# Mutating a nanobody against an acyl carrier protein

A serine, the residue on which acyl carrier proteins bear their phosphopantetheine arm, marked one edge of this binding site. The target was the polyketide-8 synthase acyl carrier protein from Actinomycetes, and the rest of the site was mostly helical, mixing acidic and hydrophobic side chains.

Target sequence: MAEITDDIRERVKKIVCDILEVEPAELTETTVYTEEFGADSLAVIEILTALEDTLDVSIDQAEAPRMVSLAGIYDVLAEA

Starting nanobody: QWQLVESGGGLVQAGGSLRLSCTASGFTLSSYYSGWYRQTAGNEREWVAFILSKDRLVYADSVEGRFTISRDNAKNTVYLQMNSLKPEDTAVYYCAAHSPYREGLPRIHYWGQGTPVTVSS

Predicted complex (target, then binder):
Amino acid sequence: MAEITDDIRERVKKIVCDILEVEPAELTETTVYTEEFGADSLAVIEILTALEDTLDVSIDQAEAPRMVSLAGIYDVLAEA
Amino acid sequence: QWQLVESGGGLVQAGGSLRLSCTASGFTLSSYYSGWYRQTAGNEREWVAFILSKDRLVYADSVEGRFTISRDNAKNTVYLQMNSLKPEDTAVYYCAAHSPYREGLPRIHYWGQGTPVTVSS
């Protein structure tokens, strides 16, 4: 799988912050936003859906439990 | 002026069924993620079921297999079919619509006024 570029990382962070309605400064790569911000499982699926639509990729919904941090999202995207 | 109007709530015995309806006016419901939340006394609203982009249907674990969400685009209406109801399903059910993510645009959230559902033992 191609390596995740800095452009993709920045786009992912913006999408996550916009959906969670949090400031970029509040979100680090290892922040578990389901724990830190109380994001529910719908928010995680919304992030998954927005990433598919914006990056024109397909993500198995079974990956949602891994997509609770930026680091987790990057791992999922690198494997696609 | 936008509006979401719920109907179909009421009192039902455990094991019974109800069908909730929510009709949108002032905007096209299919352009939004649409679905249902519920709220019990003293708790935050929790999502129940949603229709996301490409008609992805998602359900909270507590209702999967018992509830079915659907939308009739011609009637601008989203439905929640609630089967095998339990006393734990007692709540005020809210229709909601959320704009999909769009770069550079704020998210828009529409809420109905709620329809109470009581499930008796």
């Amino acid at each position: 799988m191609a390596e995740i570029t800095d452009d993709i990382r920045e786009r992912v962070k913006k999408i996550v912050c916009d959906i969670l309605e949090v400031e970029p400064a509040e979100l680090t790569e290892t922040t578990v936003y389901t724990e830190e911000f109380g994001a529910d499982s719908l928010a995680v699926i919304e992030i998954l859906t927005a990433l598919e639509d914006t990056l024109d990729v397909s993500i198995d919904q079974a990956e949602a439990p891994r997509m609770v941090s930026l680091a987790g999202i990057y791992d999922v995207l690198a494997e696609a | 002026q936008w509006q979401l109007v719920e109907s179909g709530g009421g009192l039902v015995q455990a094991g019974g069924s109800l069908r909730l309806s929510c009709t949108a006016s002032g905007f096209t419901l299919s352009s939004y993620y649409s679905g249902w939340y519920r709220q019990t006394a003293g708790n935050e609203r929790e999502w129940v079921a949603f229709i996301l982009s490409k008609d992805r249907l998602v359900y909270a674990d507590s209702v999967e297999g018992r509830f079915t969400i659907s939308r009739d685009n011609a009637k601008n209406t989203v439905y929640l079919q609630m089967n095998s109801l339990k006393p734990e399903d007692t709540a005020v059910y809210y229709c909601a619509a959320h704009s999909p993510y769009r770069e550079g645009l704020p998210r828009i959230h529409y809420w109905g006024q709620g329809t109470p559902v009581t499930v008796s033992s």

All structures and binding effects described here were predicted by computation, and none was measured.

At the start, the nanobody's framework residue Trp47 hydrogen-bonded to that serine, target Ser41. CDR2 lay along the target's Leu42, Ile45, Glu52 and Asp53, while CDR3 reached its Ile15, Asp18 and Glu46. Numbering is sequential along each chain and follows no antibody scheme. Each round mutated the parent, the best design so far, and was judged against it.

## Round 1: Ser34→Thr/His98→Lys

Ser34 in CDR1 had no lasting target contact, and His98 in CDR3 only grazed target Glu46. The predicted effect of mutating both was neutral, and the parent stayed.

Lys98 formed a salt bridge with Glu46 and a few contacts appeared elsewhere, while Thr34 remained unengaged. Pairing charges means stripping water from them, which may have cancelled the gain.

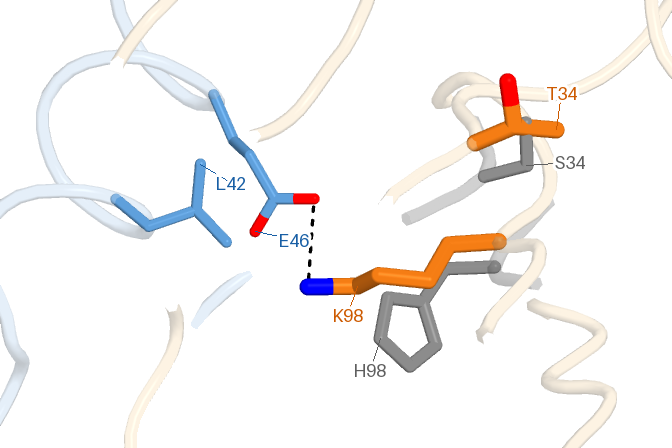
His98→Lys and Ser34→Thr with target Leu42 and Glu46, showing old side chains in gray, new ones in orange and target residues in blue. Throughout, dashed lines are the polar contacts of just the one model drawn; the description keeps to bonds found in a majority of the models.

## Round 2: Tyr33→Arg

Tyr33 in CDR1 brushed the target's Glu46, Thr49 and Asp53. Arginine in its place had a negative predicted effect and was dropped.

Arg33 made a salt bridge with Glu46, but binder Arg56 lost its hydrogen bonds to target Thr49 and Gln61. A second long, positive side chain may have disturbed the one already there.

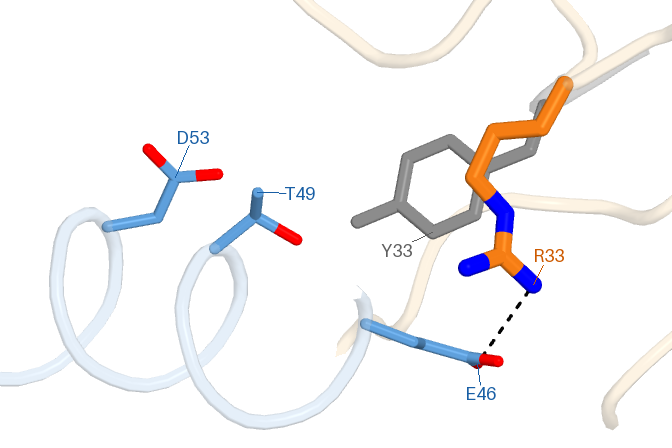
Tyr33→Arg with target Glu46, Thr49 and Asp53.

## Round 3: Leu52→Phe/Tyr101→Phe

Leu52 in CDR2 rested against target Ile45, and Tyr101 in CDR3 covered target Ile15, Asp18, Ile19 and Ala50. The predicted effect was positive, making this double mutant the parent.

Phe52 spread across the target's Leu42, Ile45, Glu46 and Thr49, whereas Phe101 kept only Ile15 and Asp18. Because the mutations arrived together, this round alone could not assign credit to either.

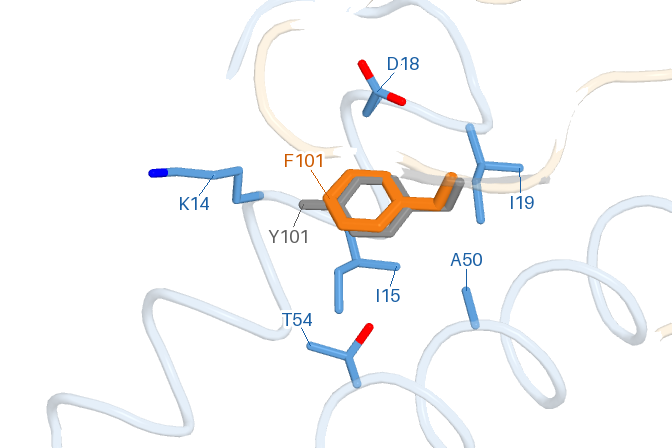
Tyr101→Phe with target Ile15, Asp18, Ile19 and Ala50.

## Round 4: Val58→Gln

Val58 in CDR2 leaned on target Ile45. Glutamine left predicted binding about the same, so valine stayed.

Gln58 still touched Ile45, reached target Leu42 and hydrogen-bonded to target Gln61. The cost of ordering a flexible, polar side chain may have offset these additions.

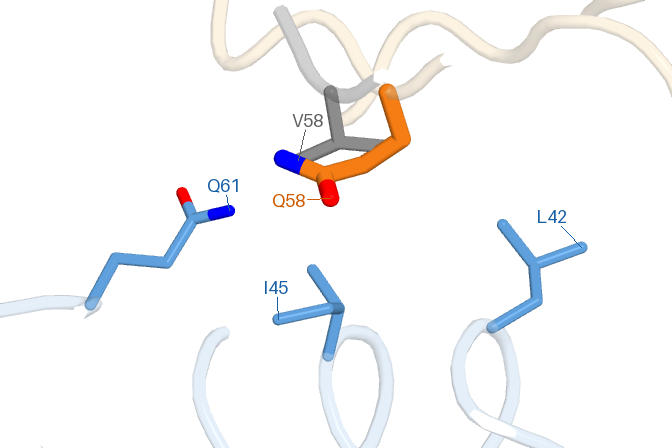
Val58→Gln with target Leu42, Ile45 and Gln61.

## Round 5: Phe50→Val

Phe50 in CDR2 sat against target Leu42. Shrinking it to valine was neutral in the prediction, and the parent was retained.

Val50 also reached Leu42, suggesting that this contact needed a hydrophobic side chain but not necessarily a ring.

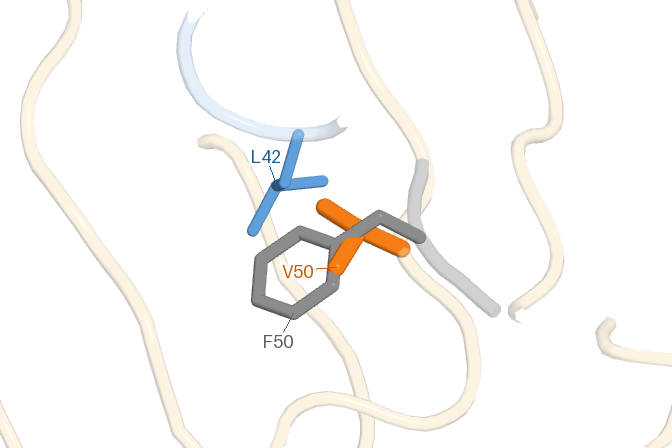
Phe50→Val beside target Leu42.

## Round 6: Arg107→Lys

In the parent, Arg107 of CDR3 formed a salt bridge with target Glu46, lay against target Ile19 and hydrogen-bonded to that residue's backbone. Lysine made no appreciable predicted difference and was not adopted.

Lys107 kept the salt bridge and traded the Ile19 contacts for one with target Glu21. The backbone hydrogen bond therefore seemed dispensable while Glu46 remained engaged.

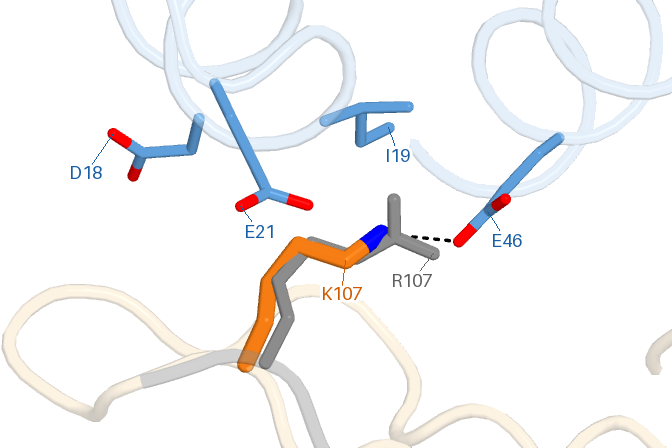
Arg107→Lys with target Asp18, Ile19, Glu21 and Glu46.

## Round 7: Arg107→Tyr

The same arginine, spanning target Ile19 and Glu46, next became an uncharged aromatic residue. The predicted effect was again neutral, and arginine remained.

Tyr107 touched both residues and hydrogen-bonded to Glu46. Binder His98 also gained a hydrogen bond to Glu46, while binder Glu103 lost its salt bridge with target Lys14. Hydrogen bonding to the carboxylate could apparently stand in for a charge pair.

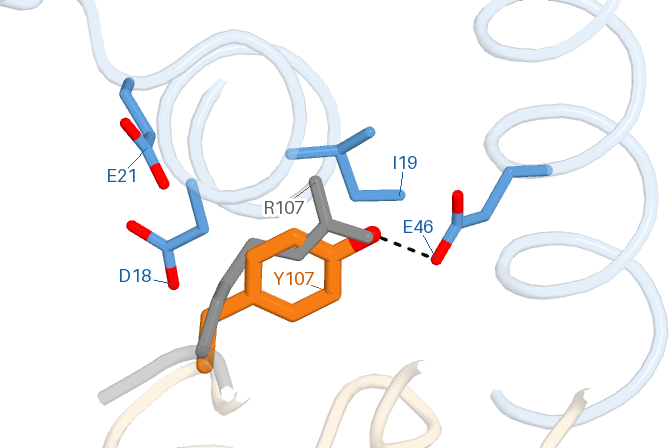
Arg107→Tyr with target Asp18, Ile19, Glu21 and Glu46.

## Round 8: Phe52→Tyr

This mutation added a hydroxyl to the CDR2 ring lying across target Leu42, Ile45, Glu46 and Thr49. Its predicted effect was strongly negative, and it was discarded.

Tyr52 touched the same residues, although binder Tyr33 lost its packing against Glu46. The contacts hardly explained so large a drop. One possibility is that the hydroxyl was buried without a partner.

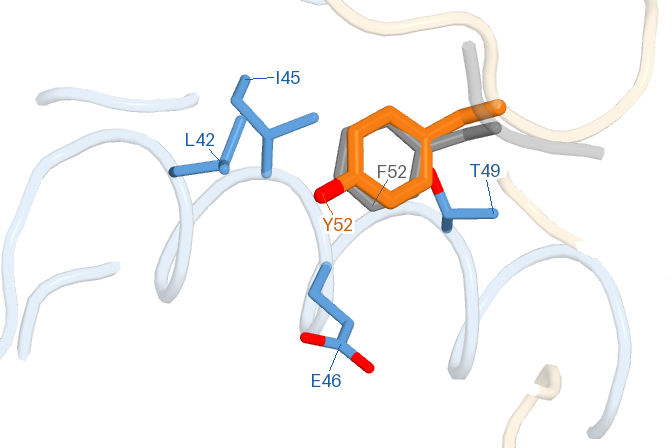
Phe52→Tyr with target Leu42, Ile45, Glu46 and Thr49.

## Round 9: Arg56→Ser/Arg107→His

Arg56 in CDR2 paired with target Glu52 and hydrogen-bonded to target Gln61 and the Ile59 backbone, while Arg107 held target Ile19 and Glu46. Replacing both had a negative predicted effect, leaving the parent in place.

Ser56 kept only the Gln61 bond, and His107 only the packing against Ile19. Losing salt bridges to an acidic surface probably hurt, though each mutation's share was unresolved.

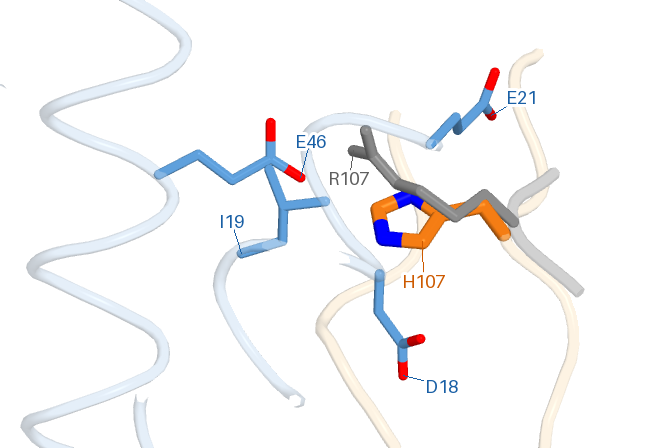
Arg107→His with target Asp18, Ile19, Glu21 and Glu46.

## Round 10: Phe101→His/Arg107→Tyr

Within CDR3, Phe101 rested on target Ile15 and Asp18, and Arg107 on target Ile19 and Glu46. The prediction for this pair of mutations came out negative, and neither was kept.

His101 retained its neighbors and added a hydrogen bond to Asp18, while Tyr107 touched and hydrogen-bonded to Glu46. Since Tyr107 alone had been neutral, suspicion fell on histidine, perhaps too polar beside Ile15.

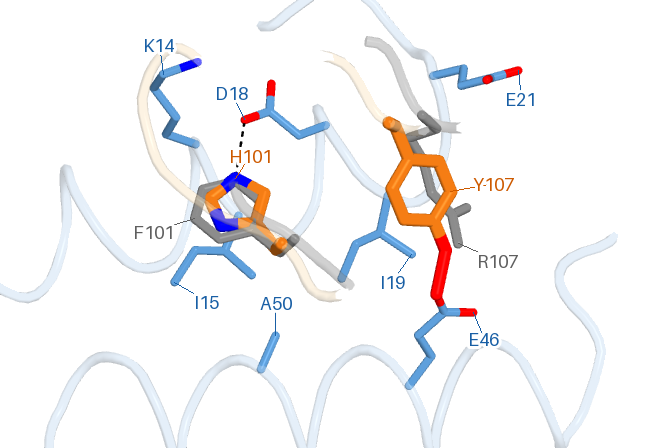
Phe101→His and Arg107→Tyr with target Ile15, Asp18, Ile19 and Glu46.

## Round 11: Tyr33→Phe/Phe50→Ile

In this parent, Tyr33 lay against target Glu46 and Thr49, and Phe50 against target Leu42. Together the mutations had a negative predicted effect and were set aside.

Phe33 kept only Thr49, Ile50 still met Leu42, and the bridge from binder Glu103 to target Lys14 disappeared. Losing contact with Glu46 may have mattered, but neither mutation was tested alone.

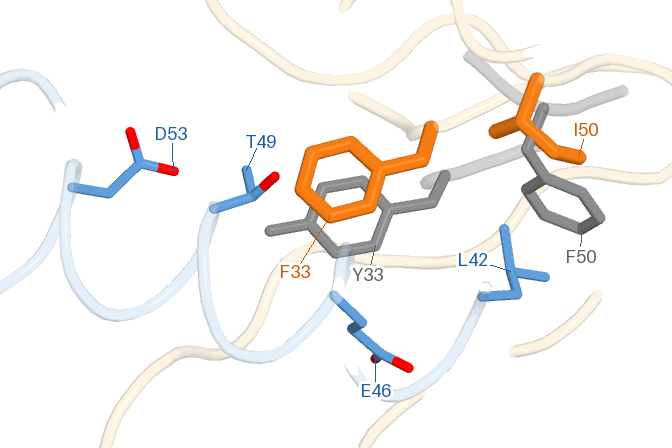
Tyr33→Phe and Phe50→Ile with target Leu42, Glu46, Thr49 and Asp53.

## Round 12: Phe52→Leu

Phe52, which covered target Leu42, Ile45, Glu46 and Thr49, reverted to the original leucine. The predicted effect was positive, and the new parent differed from the start only by Tyr101→Phe.

Leu52 touched just Ile45, so the broader contact of a ring may have come with crowding. The reversion also isolated Phe101 as the helpful mutation of round 3, plausibly because a ring without a polar group suited the surface around target Ile15.

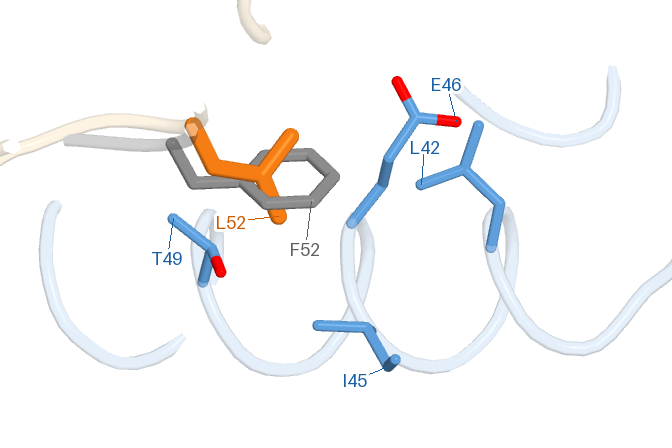
Phe52→Leu with target Leu42, Ile45, Glu46 and Thr49.

## Round 13: Tyr33→Asn

Tyr33 in CDR1 now pressed against target Glu46. Asparagine brought a positive predicted effect and joined Phe101 in the parent.

Asn33 hydrogen-bonded to Glu46, and binder His109 gained packing against target Glu21. A compact amide seemed able to satisfy the carboxylate without the bulk of tyrosine or the disruption seen with arginine.

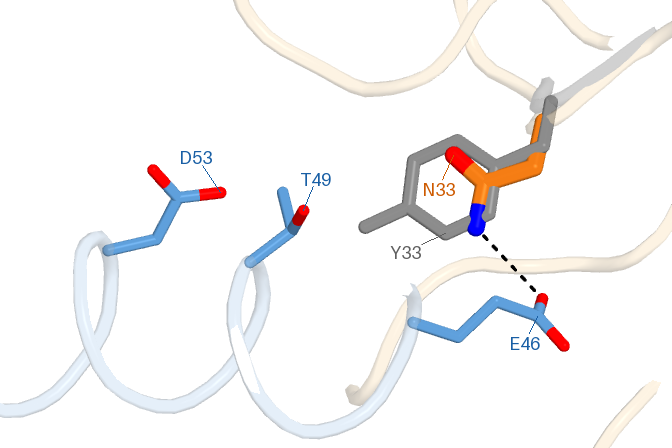
Tyr33→Asn with target Glu46, Thr49 and Asp53.

## Round 14: Lys54→Leu/Phe101→His

Lys54 in CDR2 formed a salt bridge with target Asp53, while Phe101 contacted target Ile15 and Asp18. The combined predicted effect was negative, so the parent stood.

Leu54 made no stable contact, and binder Ser53 lost its hydrogen bond to Asp53. His101 again bonded to Asp18 and also touched target Ile19. Releasing Asp53, making position 101 polar, or both could have been responsible.

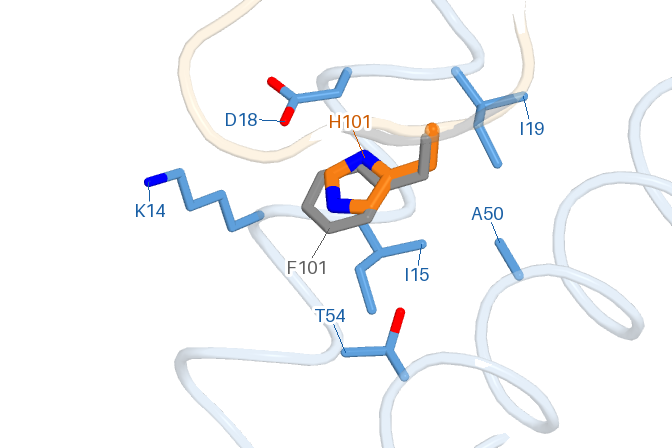
Phe101→His with target Ile15, Asp18 and Ile19.

## Round 15: Arg107→His

Arg107 now lay along target Asp18, Ile19 and Glu21, keeping its Ile19 backbone bond and Glu46 salt bridge. With histidine there, the predicted effect was strongly negative, and arginine was retained.

His107 touched only Glu21, and binder His109 lost its packing there. Unlike lysine and tyrosine in an earlier parent, histidine failed to reach Glu46, a likely cause of the drop. New contacts between binder His98 and Glu46 did not compensate.

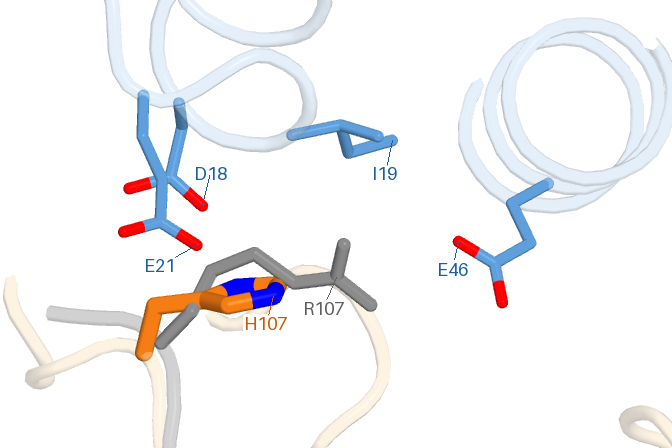
Arg107→His with target Asp18, Ile19, Glu21 and Glu46.

## Round 16: Lys54→Glu

This mutation reversed the charge of the CDR2 lysine paired with target Asp53. The predicted effect proved negative, and lysine stayed.

Glu54 placed its carboxylate near that of Asp53. Exchanging attraction for repulsion probably outweighed the contacts that binder Phe101 gained with target Ile19 and Ala50.

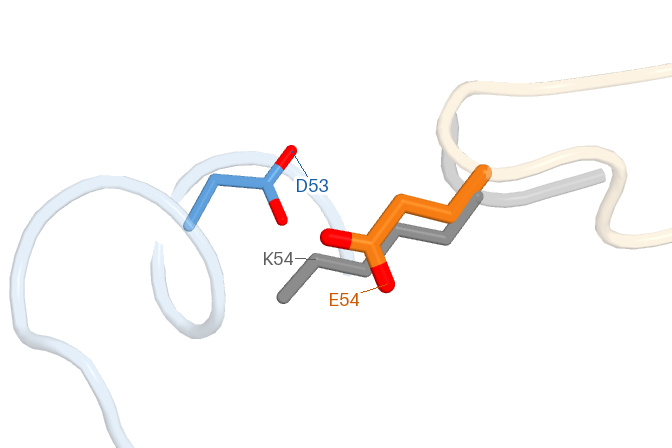
Lys54→Glu beside target Asp53.

## The final design: Tyr33→Asn/Tyr101→Phe

The best design was the parent established in round 13, and its predicted binding was far better than that of the starting nanobody.

Final nanobody: QWQLVESGGGLVQAGGSLRLSCTASGFTLSSYNSGWYRQTAGNEREWVAFILSKDRLVYADSVEGRFTISRDNAKNTVYLQMNSLKPEDTAVYYCAAHSPFREGLPRIHYWGQGTPVTVSS

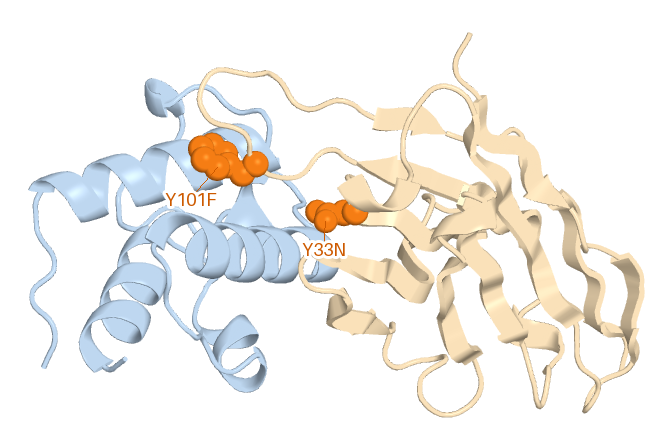
The final complex, with the target in pale blue, the binder in pale orange and the side chains from Tyr33→Asn/Tyr101→Phe as orange spheres.

## What this target wanted from a binder

The predictions favored a nanobody that answered the target's acidic residues with positive charges and hydrogen-bond donors. In the confidently modelled final interface, target Glu46 was held by a small amide at binder position 33 and by Arg107, where lysine and tyrosine had also been long enough to serve. Binder Ser53 and Lys54 met target Asp53, and binder Arg56, His109 and Glu103 met target Glu52, Glu21 and Lys14, respectively.

The hydrophobic patches favored nonpolar partners: phenylalanine at binder position 101 against target Ile15, Leu52 and Val58 against target Ile45, and Phe50 and the never-mutated Trp47 against target Leu42. Valine at 50 and glutamine at 58 were tolerated without benefit.

The predictions disfavored arginine at binder position 33, a ring at 52 (especially tyrosine), an acid at 54, histidine at 107 and probably histidine at 101. They rewarded side chains whose size and polarity matched the local surface, even when those made fewer contacts.